# Shaping an antibody around a methionine on an Hpt domain

A methionine sits in a short loop of our target, a bacterial Hpt domain-containing protein, beside helices bearing hydrophobic and acidic side chains. The binder is an antibody Fv. All structures and binding effects here are computed, so however believable they seem, none has been measured.

Target: MENPIASSIQHVNRARLDEIGMGDPAFTAEIIEIMLEDGATRVKNIRAACNSGFFEEAGKLAHSLKGAALNVGASELANLCAVIDETVRKRGLPCPDELVGSIEKEFTIVADELNKIKCELSA

Starting binder: VH: EVQLVESGGGVVQPGGSLRLSCAASGFTFSESIMHWVRQAPGKGLEWVSVINSGGSIKYYADSVKGRFSISRDDSKNSLYLQMNSLRTEDTALYYCAKLQLRADRDTFTIVKNLDVWGQGTTVTVSS VL: QSVLTQPPSASGTPGQRVTISCSGSSSNIRNDGINWYQQLPGTAPKLLIYSNNKRPSGVPDRFSGSKSGTSASLAISGLQSEDEADYYCAAFHVGIGLVFGGGTKLTVL

In silico complex, binder last:
């Protein structure tokens, strides 16, 4: 229910994010903004596609979100996206509701961490 | 037109010092990430150093760490390389180069490359 | 440190297809994307290929790149005499540093 060590566990690998941002705070902030805006849209669209039975579309959206997750050092989110894509496109199975819920929950955690990092980069 | 022009090369004895400059035009220098790359006579390209926008982050090749210092002056659109304790193996043509860095929103991919190079300035370290 | 290995030379006749290899190691560098630079005699290097297989504006489509695992390849089809140059592969490694291959001198016979 509670995540008793969530404050000490980082879902965004800051060193990886800084590496991807090429050590440039302005570019790193740009990467974060893309993830916060376009990533949120893709999470909503994954849910909508799964609810409507458009599983191949959900898989394509998940594959795209996996790439974005890796670019912000969010390896847990990237792994969840890979599992959805494999389930629907490789195995031809429906989207599991629990897995989509896990993506939504993980994205919220990642987004909160990214917002904190963005604020630090503004300083 | 985007241009980079290096200067400050010359002949110096081992142990000496030299300061290279790179004058930039045609782009917003203060937002750029800039590199130094060198090429010894008859040899290949060797990366030397990088400085981020704003100058807070600097990296160096192992062969020059502790001897070379990269810097920038955004008010003059200029990049610098201070070279101290020079050795004969530092003899090279020194290029400055601009990093092209952008994120593709559609594919979530990062584009990075050295898209603009100067003509170079020659440094010769000999007794 | 990180090493990118290229053959020191390659050659071909006009109209032929030539390939230049670049071998790296995953142990010392992150292989995100391979760039290729062309250096014509007496000139500065010029970006030829970026992100493994993409061409900047102005680079003819007879230049192409590919990557598989820790190896990359530059291919030049329809070889022309003005393609005689040195060719360097390059990769970014941890942080914002850069590694160049040793270079390949291409001779057009």

Numbering runs sequentially along each chain. Binder residues are marked heavy or light, and unmarked residues, such as that methionine, Met22, are the target's. Each mutant is built on the baseline, the best design so far.

## 1. Heavy p.Phe108Met + p.Ile110Phe

In CDR-H3, heavy Phe108 contacts Ile34, Asp38, Arg42 and Ala68, and its backbone hydrogen-bonds to Asn71. Heavy Ile110 meets Ile20, Phe27, Ile31 and Asn71. With both swaps, predicted binding falls far below the baseline. No reliable pose emerges. A ring at heavy 110 may crowd the helices, but neither swap is tested alone here.

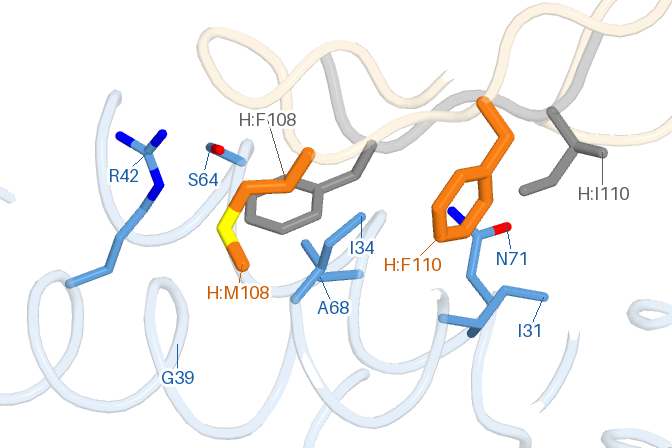
Heavy p.Phe108Met + p.Ile110Phe near Ile31, Ile34 and Asn71, with old side chains gray, new ones orange and target residues blue. Throughout, dashed lines are the polar contacts of just the one model drawn; the text counts only contacts that most of the models share.

## 2. Heavy p.Ala103Pro

Heavy Ala103 rests against Phe27. The predicted affinity with proline trails the baseline's. The pose becomes uncertain, perhaps because proline restricts the backbone of CDR-H3.

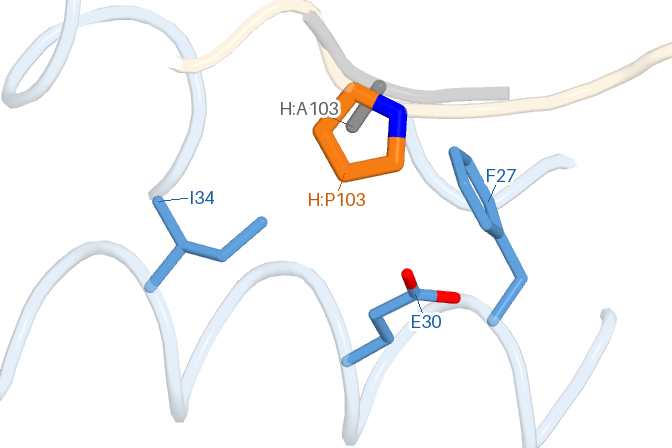
Heavy p.Ala103Pro beside Phe27, Glu30 and Ile34.

## 3. Heavy p.Leu99Trp + light p.Ile96Phe

Heavy Leu99 only grazes Met22, while light Ile96, in CDR-L3, packs against it. This mutant is expected to bind less tightly. Heavy Trp99 reaches Met22, but light Phe96 finds no stable contact, and heavy Ala103 slips from Phe27 to Ile34. The added bulk may displace the loops.

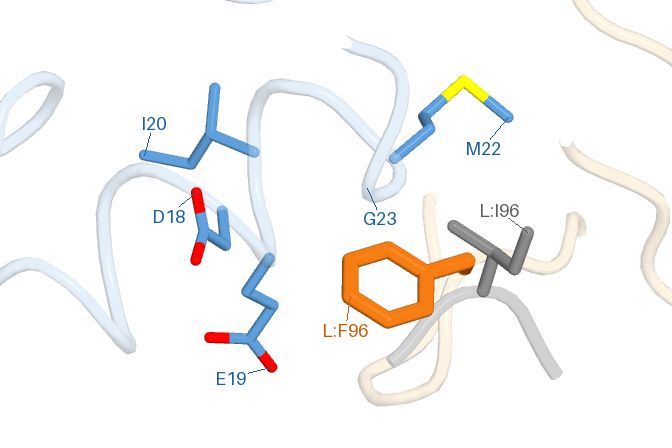
Light p.Ile96Phe near Asp18, Glu19 and Met22.

## 4. Heavy p.Leu99Ser + p.Arg105Pro

Consider heavy Leu99 again, with heavy Arg105, which lies on Ile34 and forms salt bridges to Glu37 and Asp38. These swaps badly hurt predicted binding. The complex cannot be placed with confidence. Proline cannot pair with those acids, a plausible cost, though serine may contribute.

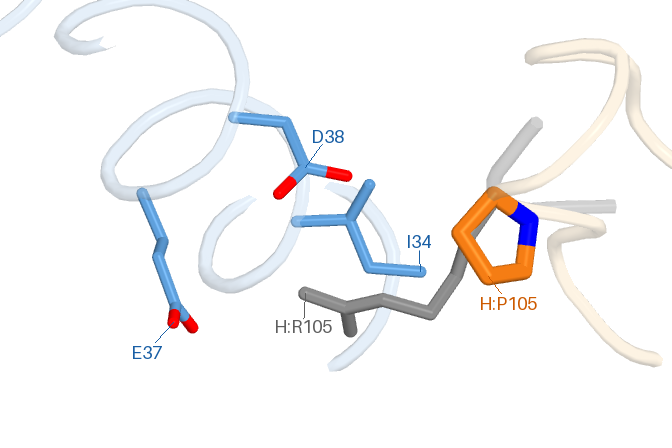
Heavy p.Arg105Pro facing Ile34, Glu37 and Asp38.

## 5. Heavy p.Arg102Lys + p.Ala103Gly

Heavy Arg102 brushes Phe27, and heavy Ala103 sits against it. For this pair, computed binding is sharply down. No dependable pose remains. Lysine keeps the charge, whereas glycine removes a packing methyl group and may loosen the loop, but their effects cannot be separated.

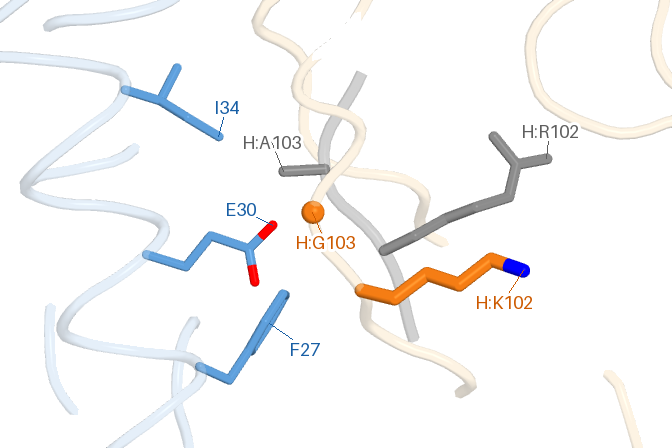
Heavy p.Arg102Lys + p.Ala103Gly near Phe27, Glu30 and Ile34.

## 6. Heavy p.Leu101Phe + light p.Phe92Trp

Heavy Leu101 lies against Met22 and Phe27, and light Phe92 also touches Met22. The modelled affinity of the pair falls far short of the baseline's. The pose is unresolved, so crowding by the larger rings is only a guess.

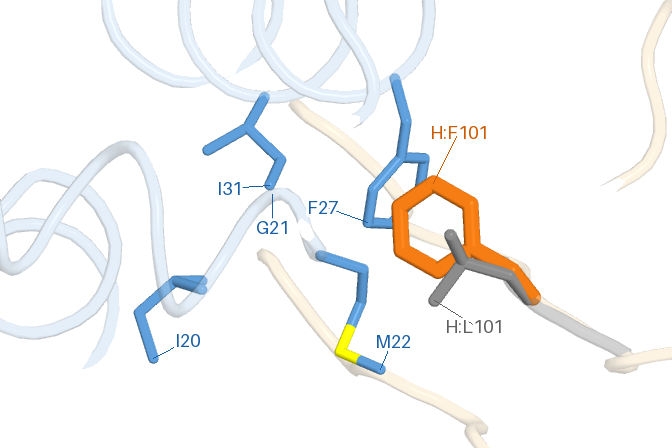
Heavy p.Leu101Phe, laid onto the earlier design's pose, near Met22, Phe27 and Ile31.

## 7. Light p.Val94Asp + p.Ile96Tyr

Light Val94 skims Glu19, and light Ile96 contacts Met22. With these swaps, the binder is expected to bind more tightly, and the mutant becomes the baseline.

Light Asp94 still hardly meets Glu19, but light Tyr96 spreads across Asp18, Glu19 and Met22. Heavy Ile33 and Leu99 close on Met22, and heavy Lys112 hydrogen-bonds to the Ile20 backbone, while heavy Ile33 and Ser53 release Asp24. A ring with a polar tip plausibly suits this mixed surface, although the swaps share the credit.

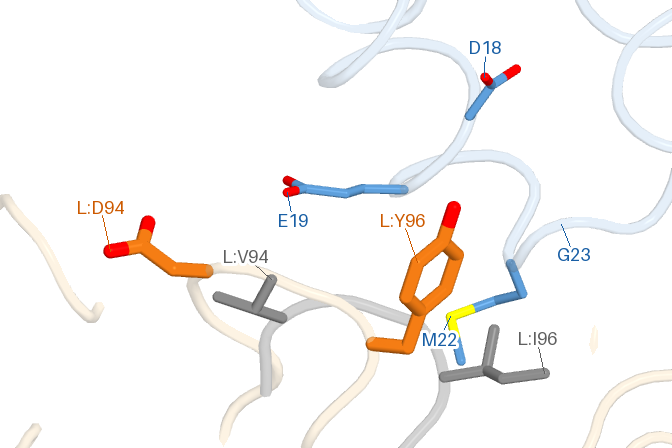
Light p.Val94Asp + p.Ile96Tyr beside Asp18, Glu19 and Met22.

## 8. Heavy p.Phe108Thr

Let's turn to heavy Phe108, now against Ile31, Ile34, Met35, Ala68 and Asn71. Threonine leaves predicted binding about the same, and the baseline stays. The ring's packing disappears, but the backbone hydrogen bond to Asn71 survives. The ring seems dispensable, for reasons the contacts leave unclear.

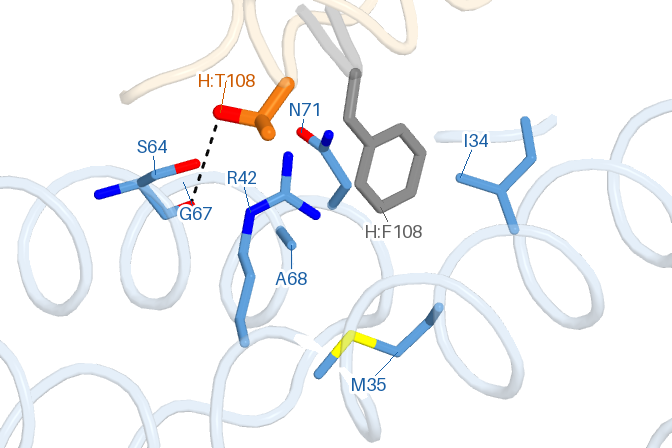
Heavy p.Phe108Thr near Ile34, Met35, Ala68 and Asn71.

## 9. Light p.Tyr96Asn

Light Tyr96 covers Asp18, Glu19 and Met22. With asparagine, predicted binding is down. Light Asn96 reaches only Met22, which heavy Ile33 and Leu99 no longer pack against. This lone swap suggests that tyrosine's broad surface helps seat the target loop.

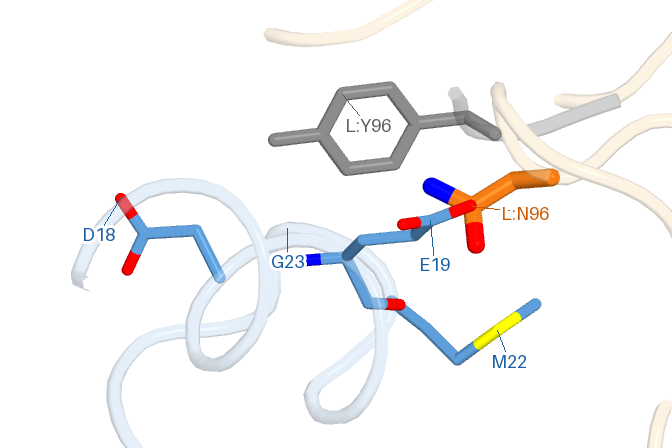
Light p.Tyr96Asn beside Asp18, Glu19 and Met22.

## 10. Heavy p.Leu101Gln + light p.Tyr96Ser

Heavy Leu101 spans Met22 and Phe27, while light Tyr96 spans Asp18, Glu19 and Met22. The computed affinity of this mutant lags behind the baseline's. Heavy Gln101 keeps only Phe27, and light Ser96 only Met22. Heavy Asn52 and Ile57 shift onto Met22, apparently without making up for the lost packing.

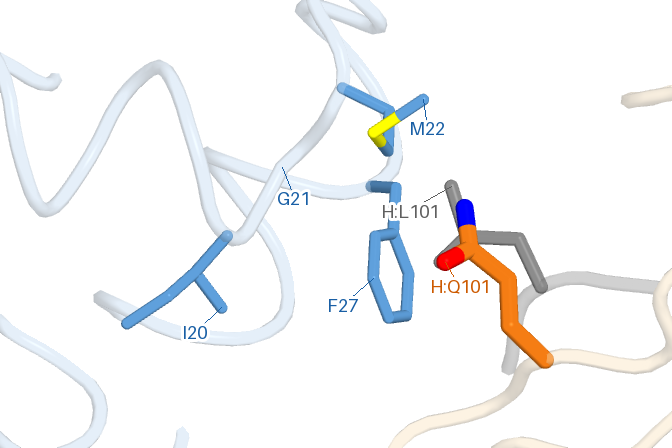
Heavy p.Leu101Gln near Gly21, Met22 and Phe27.

## 11. Heavy p.Leu101His + light p.Tyr96Pro

The same residues, both flanking Met22, now become histidine and proline. The binder is expected to bind much less tightly. Heavy His101 keeps Phe27 and hydrogen-bonds to Asp24, but light Pro96 scarcely reaches Met22. Losing the tyrosine may outweigh the new bond.

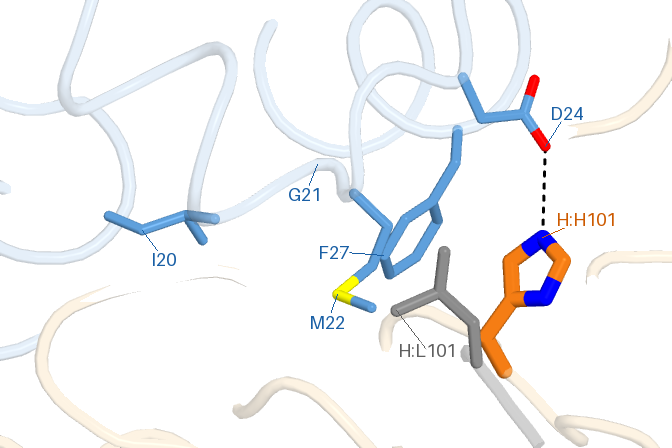
Heavy p.Leu101His near Met22, Asp24 and Phe27.

## 12. Heavy p.Leu101Arg + p.Arg102Trp

Take heavy Leu101, on Met22 and Phe27, together with heavy Arg102, at the fringe of Phe27. These swaps help predicted binding, and both enter the baseline.

Heavy Arg101 retains Phe27, forms a salt bridge with Asp24 and hydrogen-bonds to the Gly21 backbone. Heavy Val50 and Asn52 now pack against Met22, while heavy Trp102 stays peripheral. Arginine's long stem and charged tip seem well matched to an aromatic ring beside an acid, though neither swap is isolated.

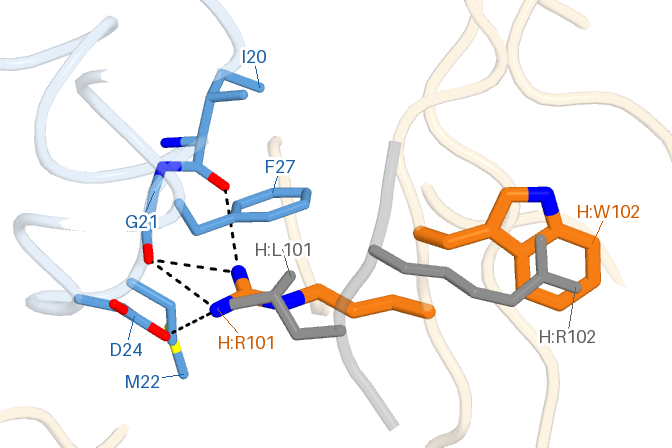
Heavy p.Leu101Arg + p.Arg102Trp near Gly21, Asp24 and Phe27.

## 13. Heavy p.Phe108Met

Heavy Phe108 currently contacts Ile34, Asp38, Gly39, Arg42 and Ala68, with its backbone bonded to Asn71. With methionine, predicted binding is up, and the swap joins the baseline.

Heavy Met108 loses that bond but keeps the packing and adds Met35. Elsewhere, heavy Tyr59 meets Glu19, and the backbone of light Asp94 bonds to Arg16. A flexible chain may fit between the helices better than a ring. This casts suspicion on heavy Phe110 in the first mutant, although the background differs.

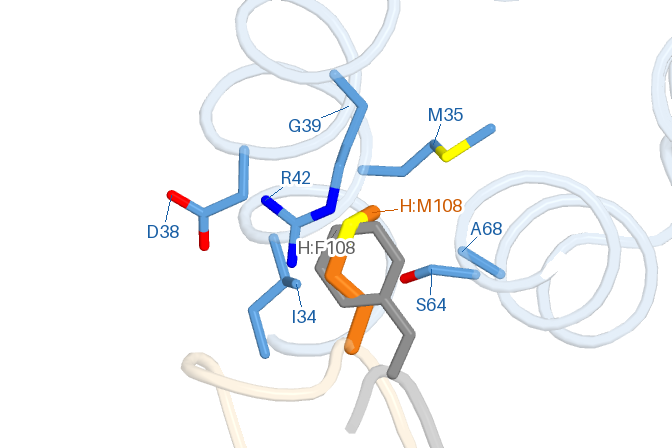
Heavy p.Phe108Met among Ile34, Met35, Arg42 and Ala68.

## 14. Light p.Asn31Asp

Light Asn31, in CDR-L1, touches Gly67 and hydrogen-bonds to its backbone. The predicted affinity with aspartate roughly equals the baseline's, so asparagine stays. Light Asp31 keeps that bond and adds one to His63, but packing on Gly67 is lost, as is heavy Tyr59's on Glu19. Gains and losses may cancel.

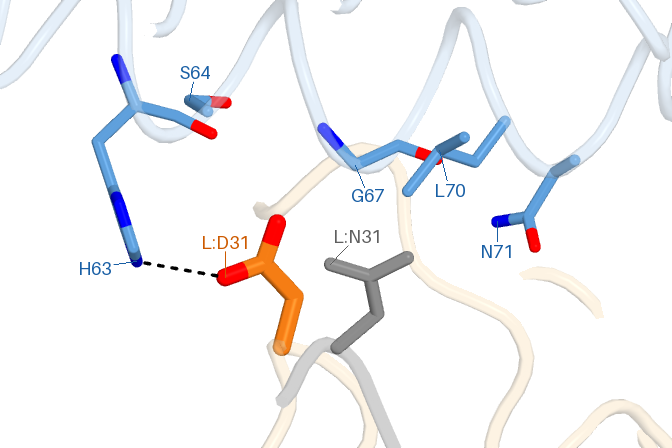
Light p.Asn31Asp near His63 and Gly67.

## 15. Heavy p.Ala103Trp

Heavy Ala103 now touches Phe27 and Glu30. With tryptophan, the binder is expected to bind less tightly. Heavy Trp103 instead reaches Ile31, Ile34 and Ala68, while heavy Met108 loses Ile34 and Met35. The two side chains probably compete for one patch.

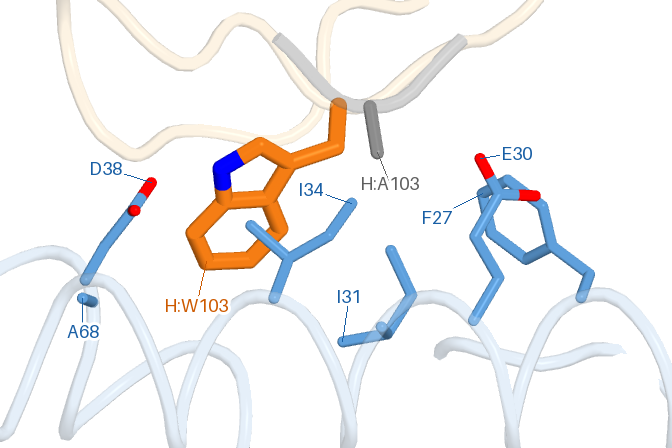
Heavy p.Ala103Trp near Phe27, Ile31, Ile34 and Ala68.

## What this target wants

The best design is mutant 13, carrying heavy p.Leu101Arg + p.Arg102Trp + p.Phe108Met and light p.Val94Asp + p.Ile96Tyr. It is predicted to bind far better than the start, with a confidently modelled interface.

Final binder: VH: EVQLVESGGGVVQPGGSLRLSCAASGFTFSESIMHWVRQAPGKGLEWVSVINSGGSIKYYADSVKGRFSISRDDSKNSLYLQMNSLRTEDTALYYCAKLQRWADRDTMTIVKNLDVWGQGTTVTVSS VL: QSVLTQPPSASGTPGQRVTISCSGSSSNIRNDGINWYQQLPGTAPKLLIYSNNKRPSGVPDRFSGSKSGTSASLAISGLQSEDEADYYCAAFHDGYGLVFGGGTKLTVL

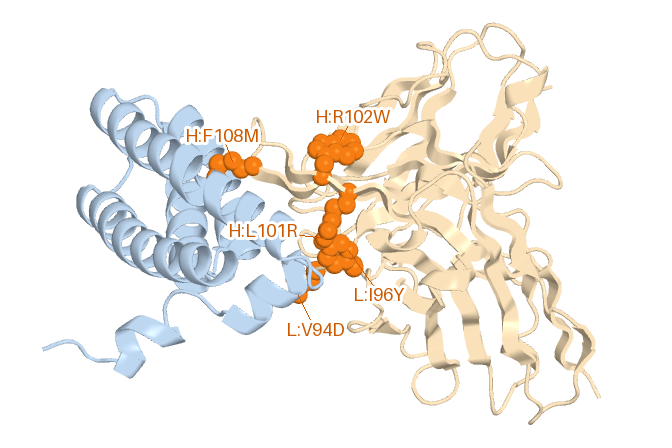
The final complex, with the target pale blue, the binder pale orange and side chains that differ from the start as orange spheres.

The predictions favor enclosing Met22 with light Tyr96 and heavy Ile33, Val50, Asn52, Ile57 and Tyr59. They also favor complementary charges: heavy Arg101 opposite Asp24, heavy Arg105 opposite Glu37 and Asp38, and light Asp94, which forms a salt bridge with Arg16 in the final model. On the helices, they prefer a small alanine at heavy 103 against Phe27 and a flexible methionine at heavy 108 against Ile34 and Met35, with heavy Ile110 retained beside Ile31.

They argue against shrinking light Tyr96 and against proline or tryptophan at heavy 103. More tentatively, since these were tried only in pairs, they discourage glycine at heavy 103, proline at heavy 105 and larger rings at heavy 99, heavy 110 and light 92.